# Designing a minibinder against a bacterial transcriptional activator domain

An arginine sits in a loop of the target, just before a helix begins, and brings a long, positively charged side chain to a site that also holds several leucines. The target is a bacterial transcriptional activator domain-containing protein from Streptomyces sp. CA-210063, and the sequence may cover only one domain of it.

Target sequence: MQTGIHTGAVAAAQDLTADQPLRETAWEMLIRALYLAGRPAEAIHAYERVGRLLMTELGLQPSPALRDLSLAIRRRDRPAATPHVRGVGQGLLGMCWS

Starting binder, 86 residues: SPQRLVNQMQRLLRYIRTLLRSRRRARAAGDDEEAASLQAEIRRQLRAAREKIAQLKRLFRNGSPEIRRAIAEGEDELEELSREFQ

Folding the sequences together gives this model.
């Protein structure tokens, strides 16, 4: 039930990033979906992948919004914490607002 | 190399144009959520393009006439894309 919602969100975002690989909003969706599905290492790897694509193709670093998302995930990435462990000012619970 | 950086600028400007076309299609289809998402993406990329062009103008102030001309053409394209974004 819960896994179906997050699994579907990850799959949809994977399709969007495959179709539009330079679109940062698509990668934000993927990174958030991976984190909410309990897959934070994959979320970090997705950030690193889009960073390489943006630099290679456009000569750009990720936007501040995408960079801050990655940093927030890294700060919370500890062994097997539950989703309600903490809210941060700009934490992932709050990132549903954008 | 100077040409590689100019090529990246040109690819970014072309990418912004593809986003503008996608937003036009989303608006025509009544897909307001997609149109809003594209608007946010275009706004970010226009900002990035302005910063990149400013950087290239500083870096190649004394560059070859060809490189300076390409950057100036990129700035003109950016202005056009910005008008279309509004």
């Amino acid at each position: 039930m819960q896994t179906g919602i997050h699994t579907g969100a990850v799959a949809a975002a994977q399709d969007l990033t495959a179709d539009q690989p330079l679109r940062e909003t698509a990668w934000e969706m993927l990174i958030r979906a991976l984190y909410l599905a309990g897959r934070p290492a994959e979320a970090i790897h997705a950030y690193e992948r889009v960073g390489r694509l943006l630099m290679t193709e456009l000569g750009l670093q990720p936007s501040p919004a995408l960079r801050d998302l990655s940093l927030a995930i890294r700060r919370r990435d500890r062994p097997a914490a539950t989703p309600h462990v903490r809210g941060v000012g700009q934490g992932l619970l709050g990132m549903c607002w954008s | 190399s100077p040409q590689r950086l100019v090529n990246q600028m040109q690819r970014l400007l072309r990418y912004i144009r593809t986003l503008l076309r996608s937003r036009r299609r989303a608006r025509a289809a009544g897909d307001d959520e997609e149109a809003a998402s594209l608007q946010a993406e275009i706004r970010r990329q226009l900002r990035a393009a302005r910063e990149k062009i400013a950087q290239l103008k500083r870096l190649f102030r004394n560059g070859s006439p060809e490189i300076r001309r390409a950057i100036a053409e990129g700035e003109d394209e950016l202005e056009e894309l910005s008008r279309e974004f509004q």

All structures and outcomes here are computed rather than measured, with binding judged by how a structure prediction model rates each variant's interface. Each step changes the parent, meaning the best design so far, and is compared with it.

The binder's first two helices face two neighbouring stretches of the target. One runs from Q20 to T25 and includes that arginine, R23. The other runs from M55 to S63 and includes L58 and L60.

## Where the two binder helices meet the target

Problem 1. What does Y15H, in the binder's first helix, do to binding?

Solution. It is predicted to strengthen binding and is carried forward. The tyrosine hydrogen-bonds to the backbone of target L22 and R23 and rests against L22. Histidine gives up the R23 bond, keeps both L22 contacts and also meets target L58, so the smaller ring may fit better between the two stretches. Other contacts shift too: binder Q45 reaches target L60, while binder R44 loses its salt bridge to target E28.

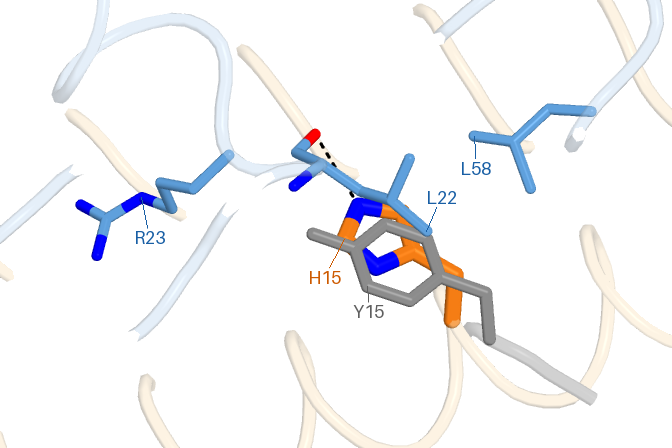
Y15H beside target L22, R23 and L58, with the old side chain gray, the new one orange and target residues blue. The close-ups each come from a single predicted structure, whose polar contacts are dashed; only those that persist from model to model count as bonds in the text.

Problem 2. How does Q45L, in the second helix, compare with the parent?

Solution. Computed binding goes up, and L45 stays. Glutamine lies against target L60, whereas leucine only grazes it, and binder H15 loses touch with target L58. A nonpolar side chain may suit the surroundings of L60, but the contacts do not explain the gain.

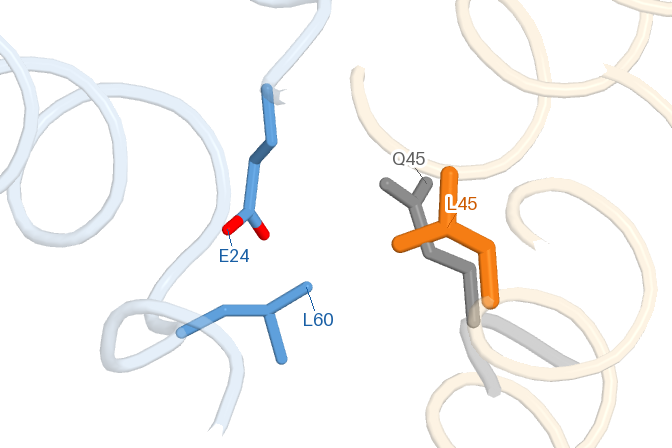
Q45L with target E24 and L60.

Problem 3. What follows from combining Q8H in the first helix with E34D and R43L in the second?

Solution. The variant is expected to be a stronger binder, and all three changes enter the parent. Q8 hydrogen-bonds to the backbone of target M55 and T56 and leans on L58. H8 keeps the T56 bond and lies across both L58 and G59. The shorter D34 preserves the salt bridge to target R23, and position 43 has no lasting contact before or after. Binder K52 also gains a bond to the target L58 backbone. No single change can be given the credit.

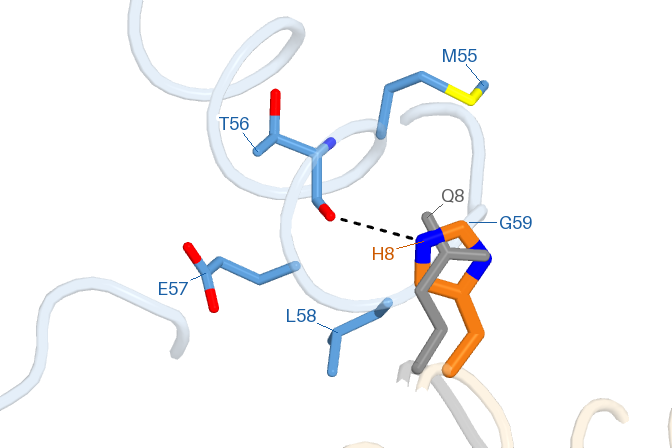
Q8H with target M55, T56, E57, L58 and G59.

Problem 4. How does the binder fare with L12Y, L38E and R44L together?

Solution. Computed binding drops sharply, so the parent stands. In the parent, L12 nestles against target L58 and L60, L38 lies along target R23, and R44 pairs with target E24 while touching S63. The model cannot place the variant reliably, so its contacts are unknown. Crowding by tyrosine or loss of the salt bridge could contribute, but these cannot be separated.

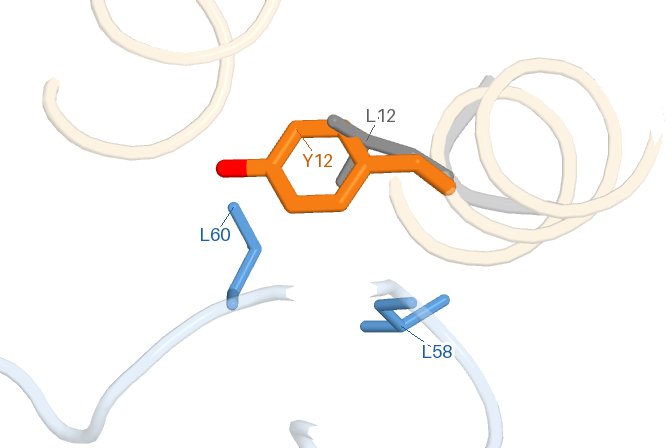
L12Y near target L58 and L60, with the variant laid onto the parent's pose.

## Around the Q20 to T25 stretch

Problem 5. Does R24D, a charge reversal in the binder's first helix, matter?

Solution. Predicted binding is essentially unchanged, and the parent is kept. Neither side chain makes a steady contact with the target, which probably explains the indifference to charge.

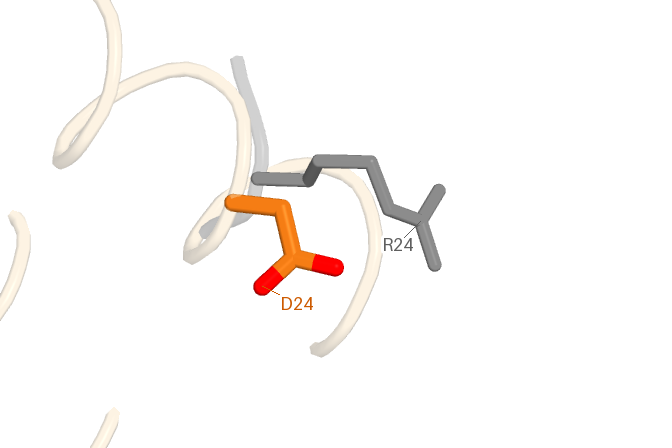
R24D, with no target residue near enough to draw.

Problem 6. What happens with H15R in the first helix?

Solution. This is predicted to weaken binding greatly, and H15 remains. Arginine still touches target L22 but loses the hydrogen bond to its backbone. Binder L19 also leaves target R23, and binder K52 loses its bond to target L58. Both histidine and tyrosine make the L22 bond, suggesting that a ring positions its polar group better than a long, flexible chain does.

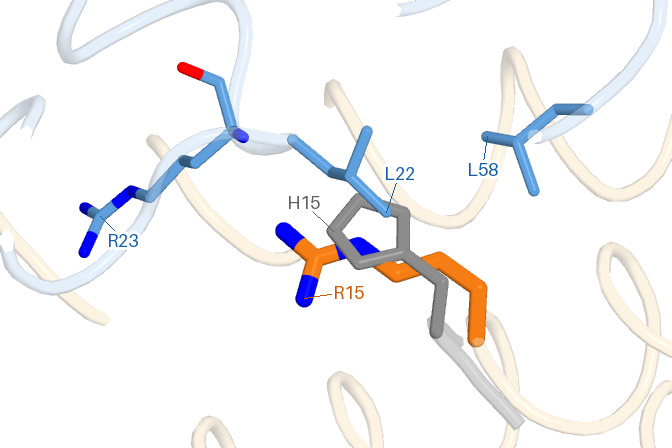
H15R with target L22, R23 and L58.

Problem 7. What is the effect of L38Y in the second helix?

Solution. Computed binding holds about level, and the change is not adopted. Like leucine, tyrosine lies against target R23, and it adds hydrogen bonds to R23 and Q20, while binder L19 loses its R23 contact. New hydrogen bonds need not bring a net gain, perhaps because they replace bonds to water.

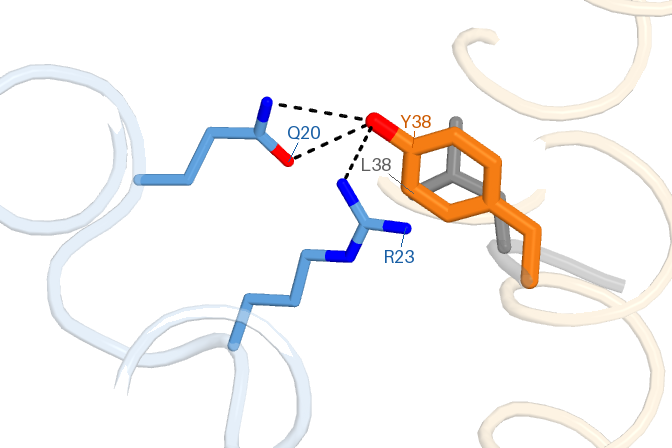
L38Y with target Q20 and R23.

Problem 8. What do D34Q, E41R and A48W, all in the second helix, do together?

Solution. The variant is expected to be a far weaker binder and is set aside. In the parent, D34 pairs with target R23, and A48 just brushes target L60. E41 fits against target R23, E24 and T25, hydrogen-bonding to the backbone of E24 and T25 and to the T25 side chain. The variant has no dependable modelled position. Removing acids and adding a positive charge near R23 may hurt, as may the bulky tryptophan, but this step isolates none of them.

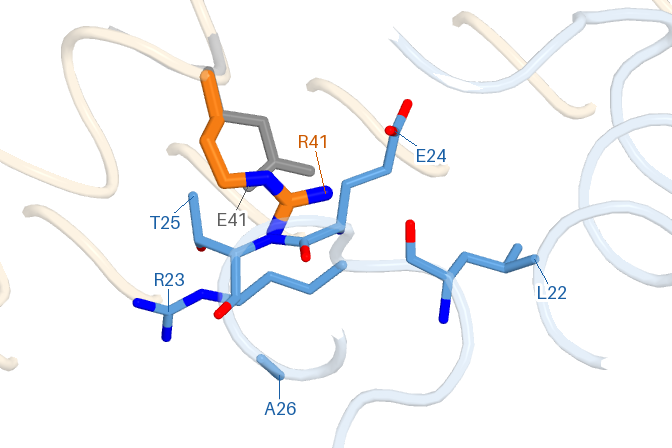
E41R near target L22 to A26, with the variant laid onto the parent's pose.

Problem 9. How does S22Y, in the binder's first helix, affect binding?

Solution. The prediction hardly moves, so serine stays. Serine only skims target Q20, whereas tyrosine settles against it. Extra contact at this edge of the site seems to count for little.

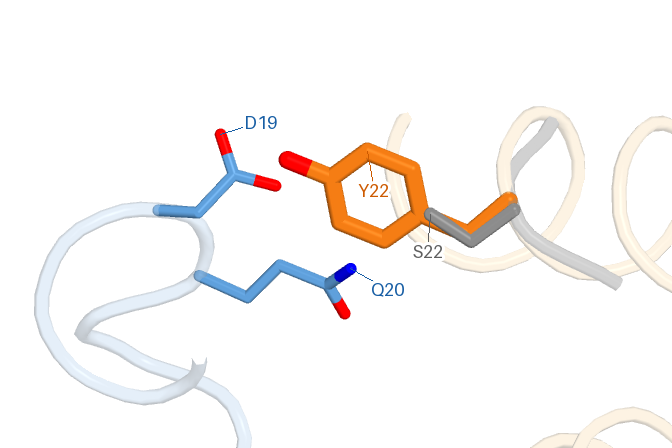
S22Y with target D19 and Q20.

Problem 10. What comes of E41Q, which swaps an acid for its amide in the second helix?

Solution. Computed binding falls steeply, and the parent keeps E41. Glutamine makes only glancing contact with target R23, E24 and T25, and the glutamate's hydrogen bonds vanish, as does the bond from binder S37 to R23. Target E24 and T25 begin a helix, where backbone NH groups lack partners. A negative carboxylate probably caps them in a way that a neutral amide of similar size cannot.

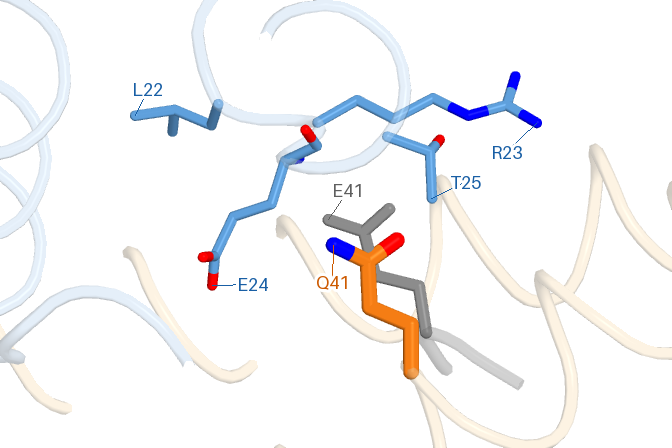
E41Q with target L22, R23, E24 and T25.

Problem 11. What does adding a methyl group through S37T do in the second helix?

Solution. Predicted binding stays much the same, and the parent is retained. Serine hydrogen-bonds to target R23 and touches T25, while threonine scarcely reaches either. Those contacts therefore appear dispensable.

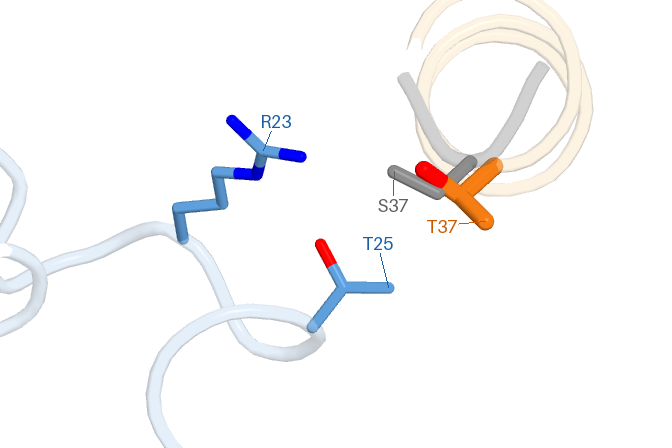
S37T with target R23 and T25.

Problem 12. How does L38R, in the second helix, compare with the parent?

Solution. It is predicted to weaken binding, so L38 is kept. Arginine still lies along target R23 and adds a hydrogen bond to Q20, but it brings its own positive charge close to that of R23. Binder L19 and S37 both lose their R23 contacts. Since the large but neutral tyrosine is tolerated, repulsion is a likelier cause than size.

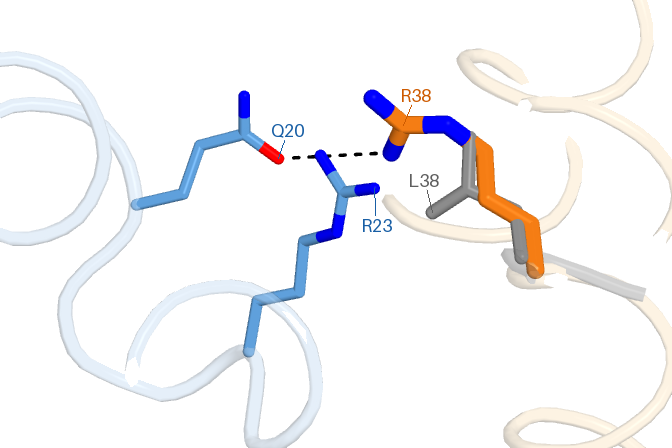
L38R with target Q20 and R23.

Problem 13. What happens when E41A shortens this second-helix side chain?

Solution. A much weaker binder is expected, and the change is dropped. Alanine makes no stable target contact, losing both the packing and the hydrogen bonds at target E24 and T25. As with glutamine, the start of the target helix is presumably left uncapped.

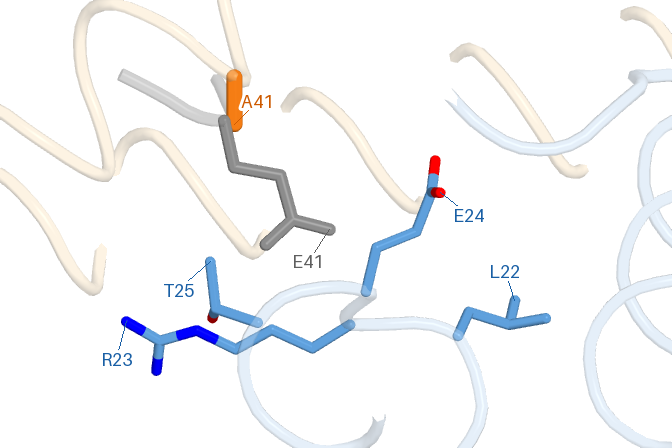
E41A with target L22, R23, E24 and T25.

Problem 14. Does S22N in the binder's first helix alter binding?

Solution. Computed binding shows no real change, and the parent stands. Asparagine turns serine's faint touch on target Q20 into a hydrogen bond. Together with S22Y, this suggests that neither packing nor bonding to Q20 is worth much from this position.

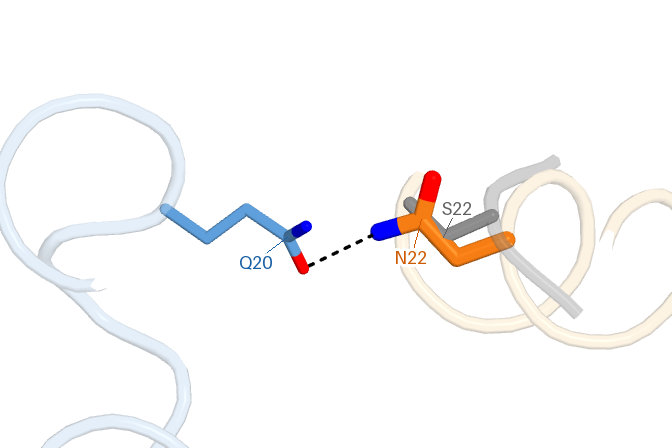
S22N with target Q20.

## Along the binder's second helix

Problem 15. What is the result of combining L38T, R44Y and A48V?

Solution. Computed binding goes down, and none of the three is kept. T38 replaces leucine's packing on target R23 with a hydrogen bond. Y44 rests on target S63 and P64 but lacks arginine's salt bridge to E24, and V48 sits more firmly than alanine on target L60. Binder E41 gains a salt bridge to target R23. The lost packing and lost E24 pairing may outweigh the additions, though the blame cannot be divided.

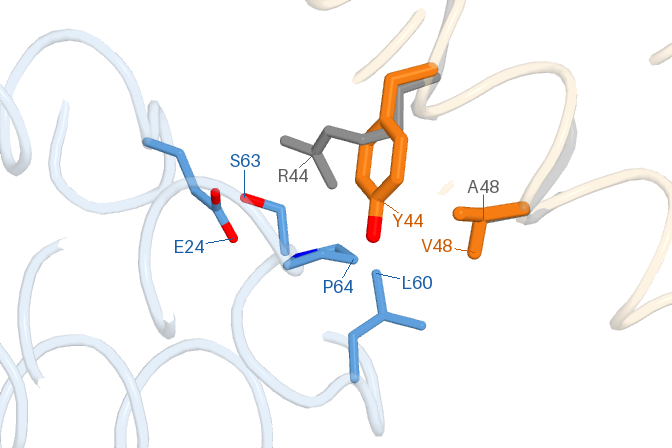
R44Y and A48V with target E24, L60, S63 and P64.

Problem 16. What does K52L do?

Solution. Binding is predicted to weaken substantially, and lysine is retained. K52 hydrogen-bonds to the backbone of target L58 and G59, whereas leucine makes no lasting contact. Binder L12 also slips off target L60. The lysine's amino group probably holds backbone carbonyls where a target helix ends, which a hydrocarbon side chain cannot do.

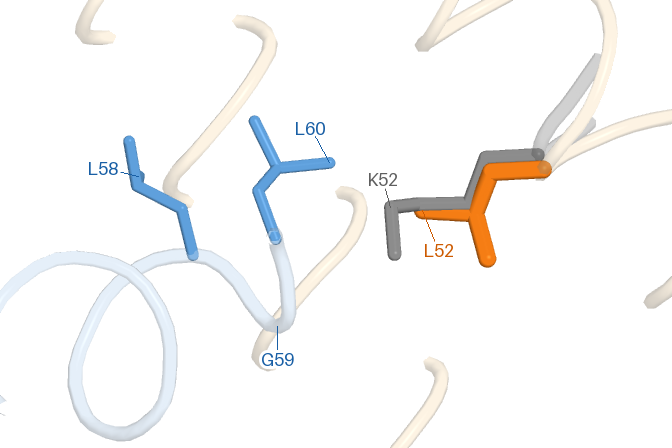
K52L with target L58, G59 and L60.

Problem 17. How does the binder respond to an aromatic ring introduced by E41F?

Solution. Computed binding goes far down, leaving the parent in place. Phenylalanine presses against target R23 and E24 but makes none of glutamate's hydrogen bonds. Binder L12 and K52 also lose contacts with target L58. Filling the space seems no substitute for the carboxylate.

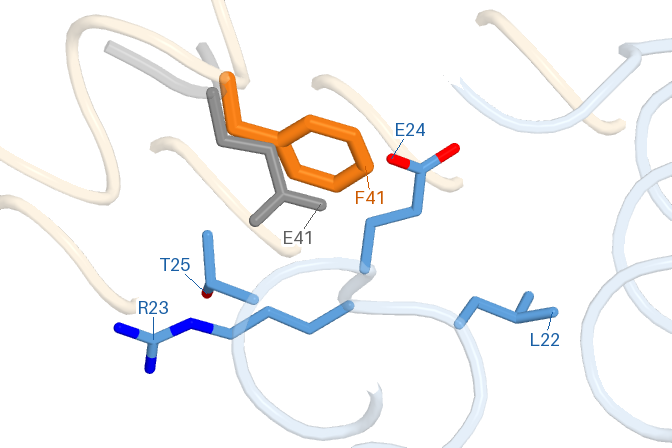
E41F with target L22, R23, E24 and T25.

## The whole interface

The best design is the one from step 3, carrying Q8H, Y15H, E34D, R43L and Q45L. It is expected to be a far stronger binder than the starting design, and its interface is modelled with confidence.

Final sequence: SPQRLVNHMQRLLRHIRTLLRSRRRARAAGDDEDAASLQAEILRLLRAAREKIAQLKRLFRNGSPEIRRAIAEGEDELEELSREFQ

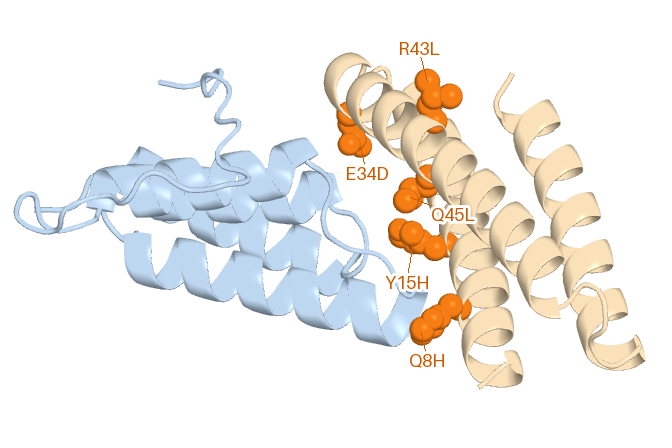
The final complex, with the target pale blue, the binder pale orange and side chains that differ from the start shown as orange spheres.

The predictions favor a binder that satisfies the target's exposed backbone. That means glutamate at position 41 for target E24 and T25, lysine at 52 for target L58 and G59, and histidine at 15 for target L22. Glutamine, alanine or phenylalanine at 41, leucine at 52 and arginine at 15 all carry large predicted costs.

Around target R23, the favored design has an acid at 34 and uncharged packing from 19 and 38. Leucine or tyrosine serves at 38, but arginine is best avoided. Near target L58 and L60, leucine is preferred to glutamine at 45. Binder H8 and L12 cover L58, R11 pairs with target E57, and R44 pairs with target E24, although no step tests these four individually. The changes tried at binder positions 22, 24 and 37 make little predicted difference, even when they add contacts.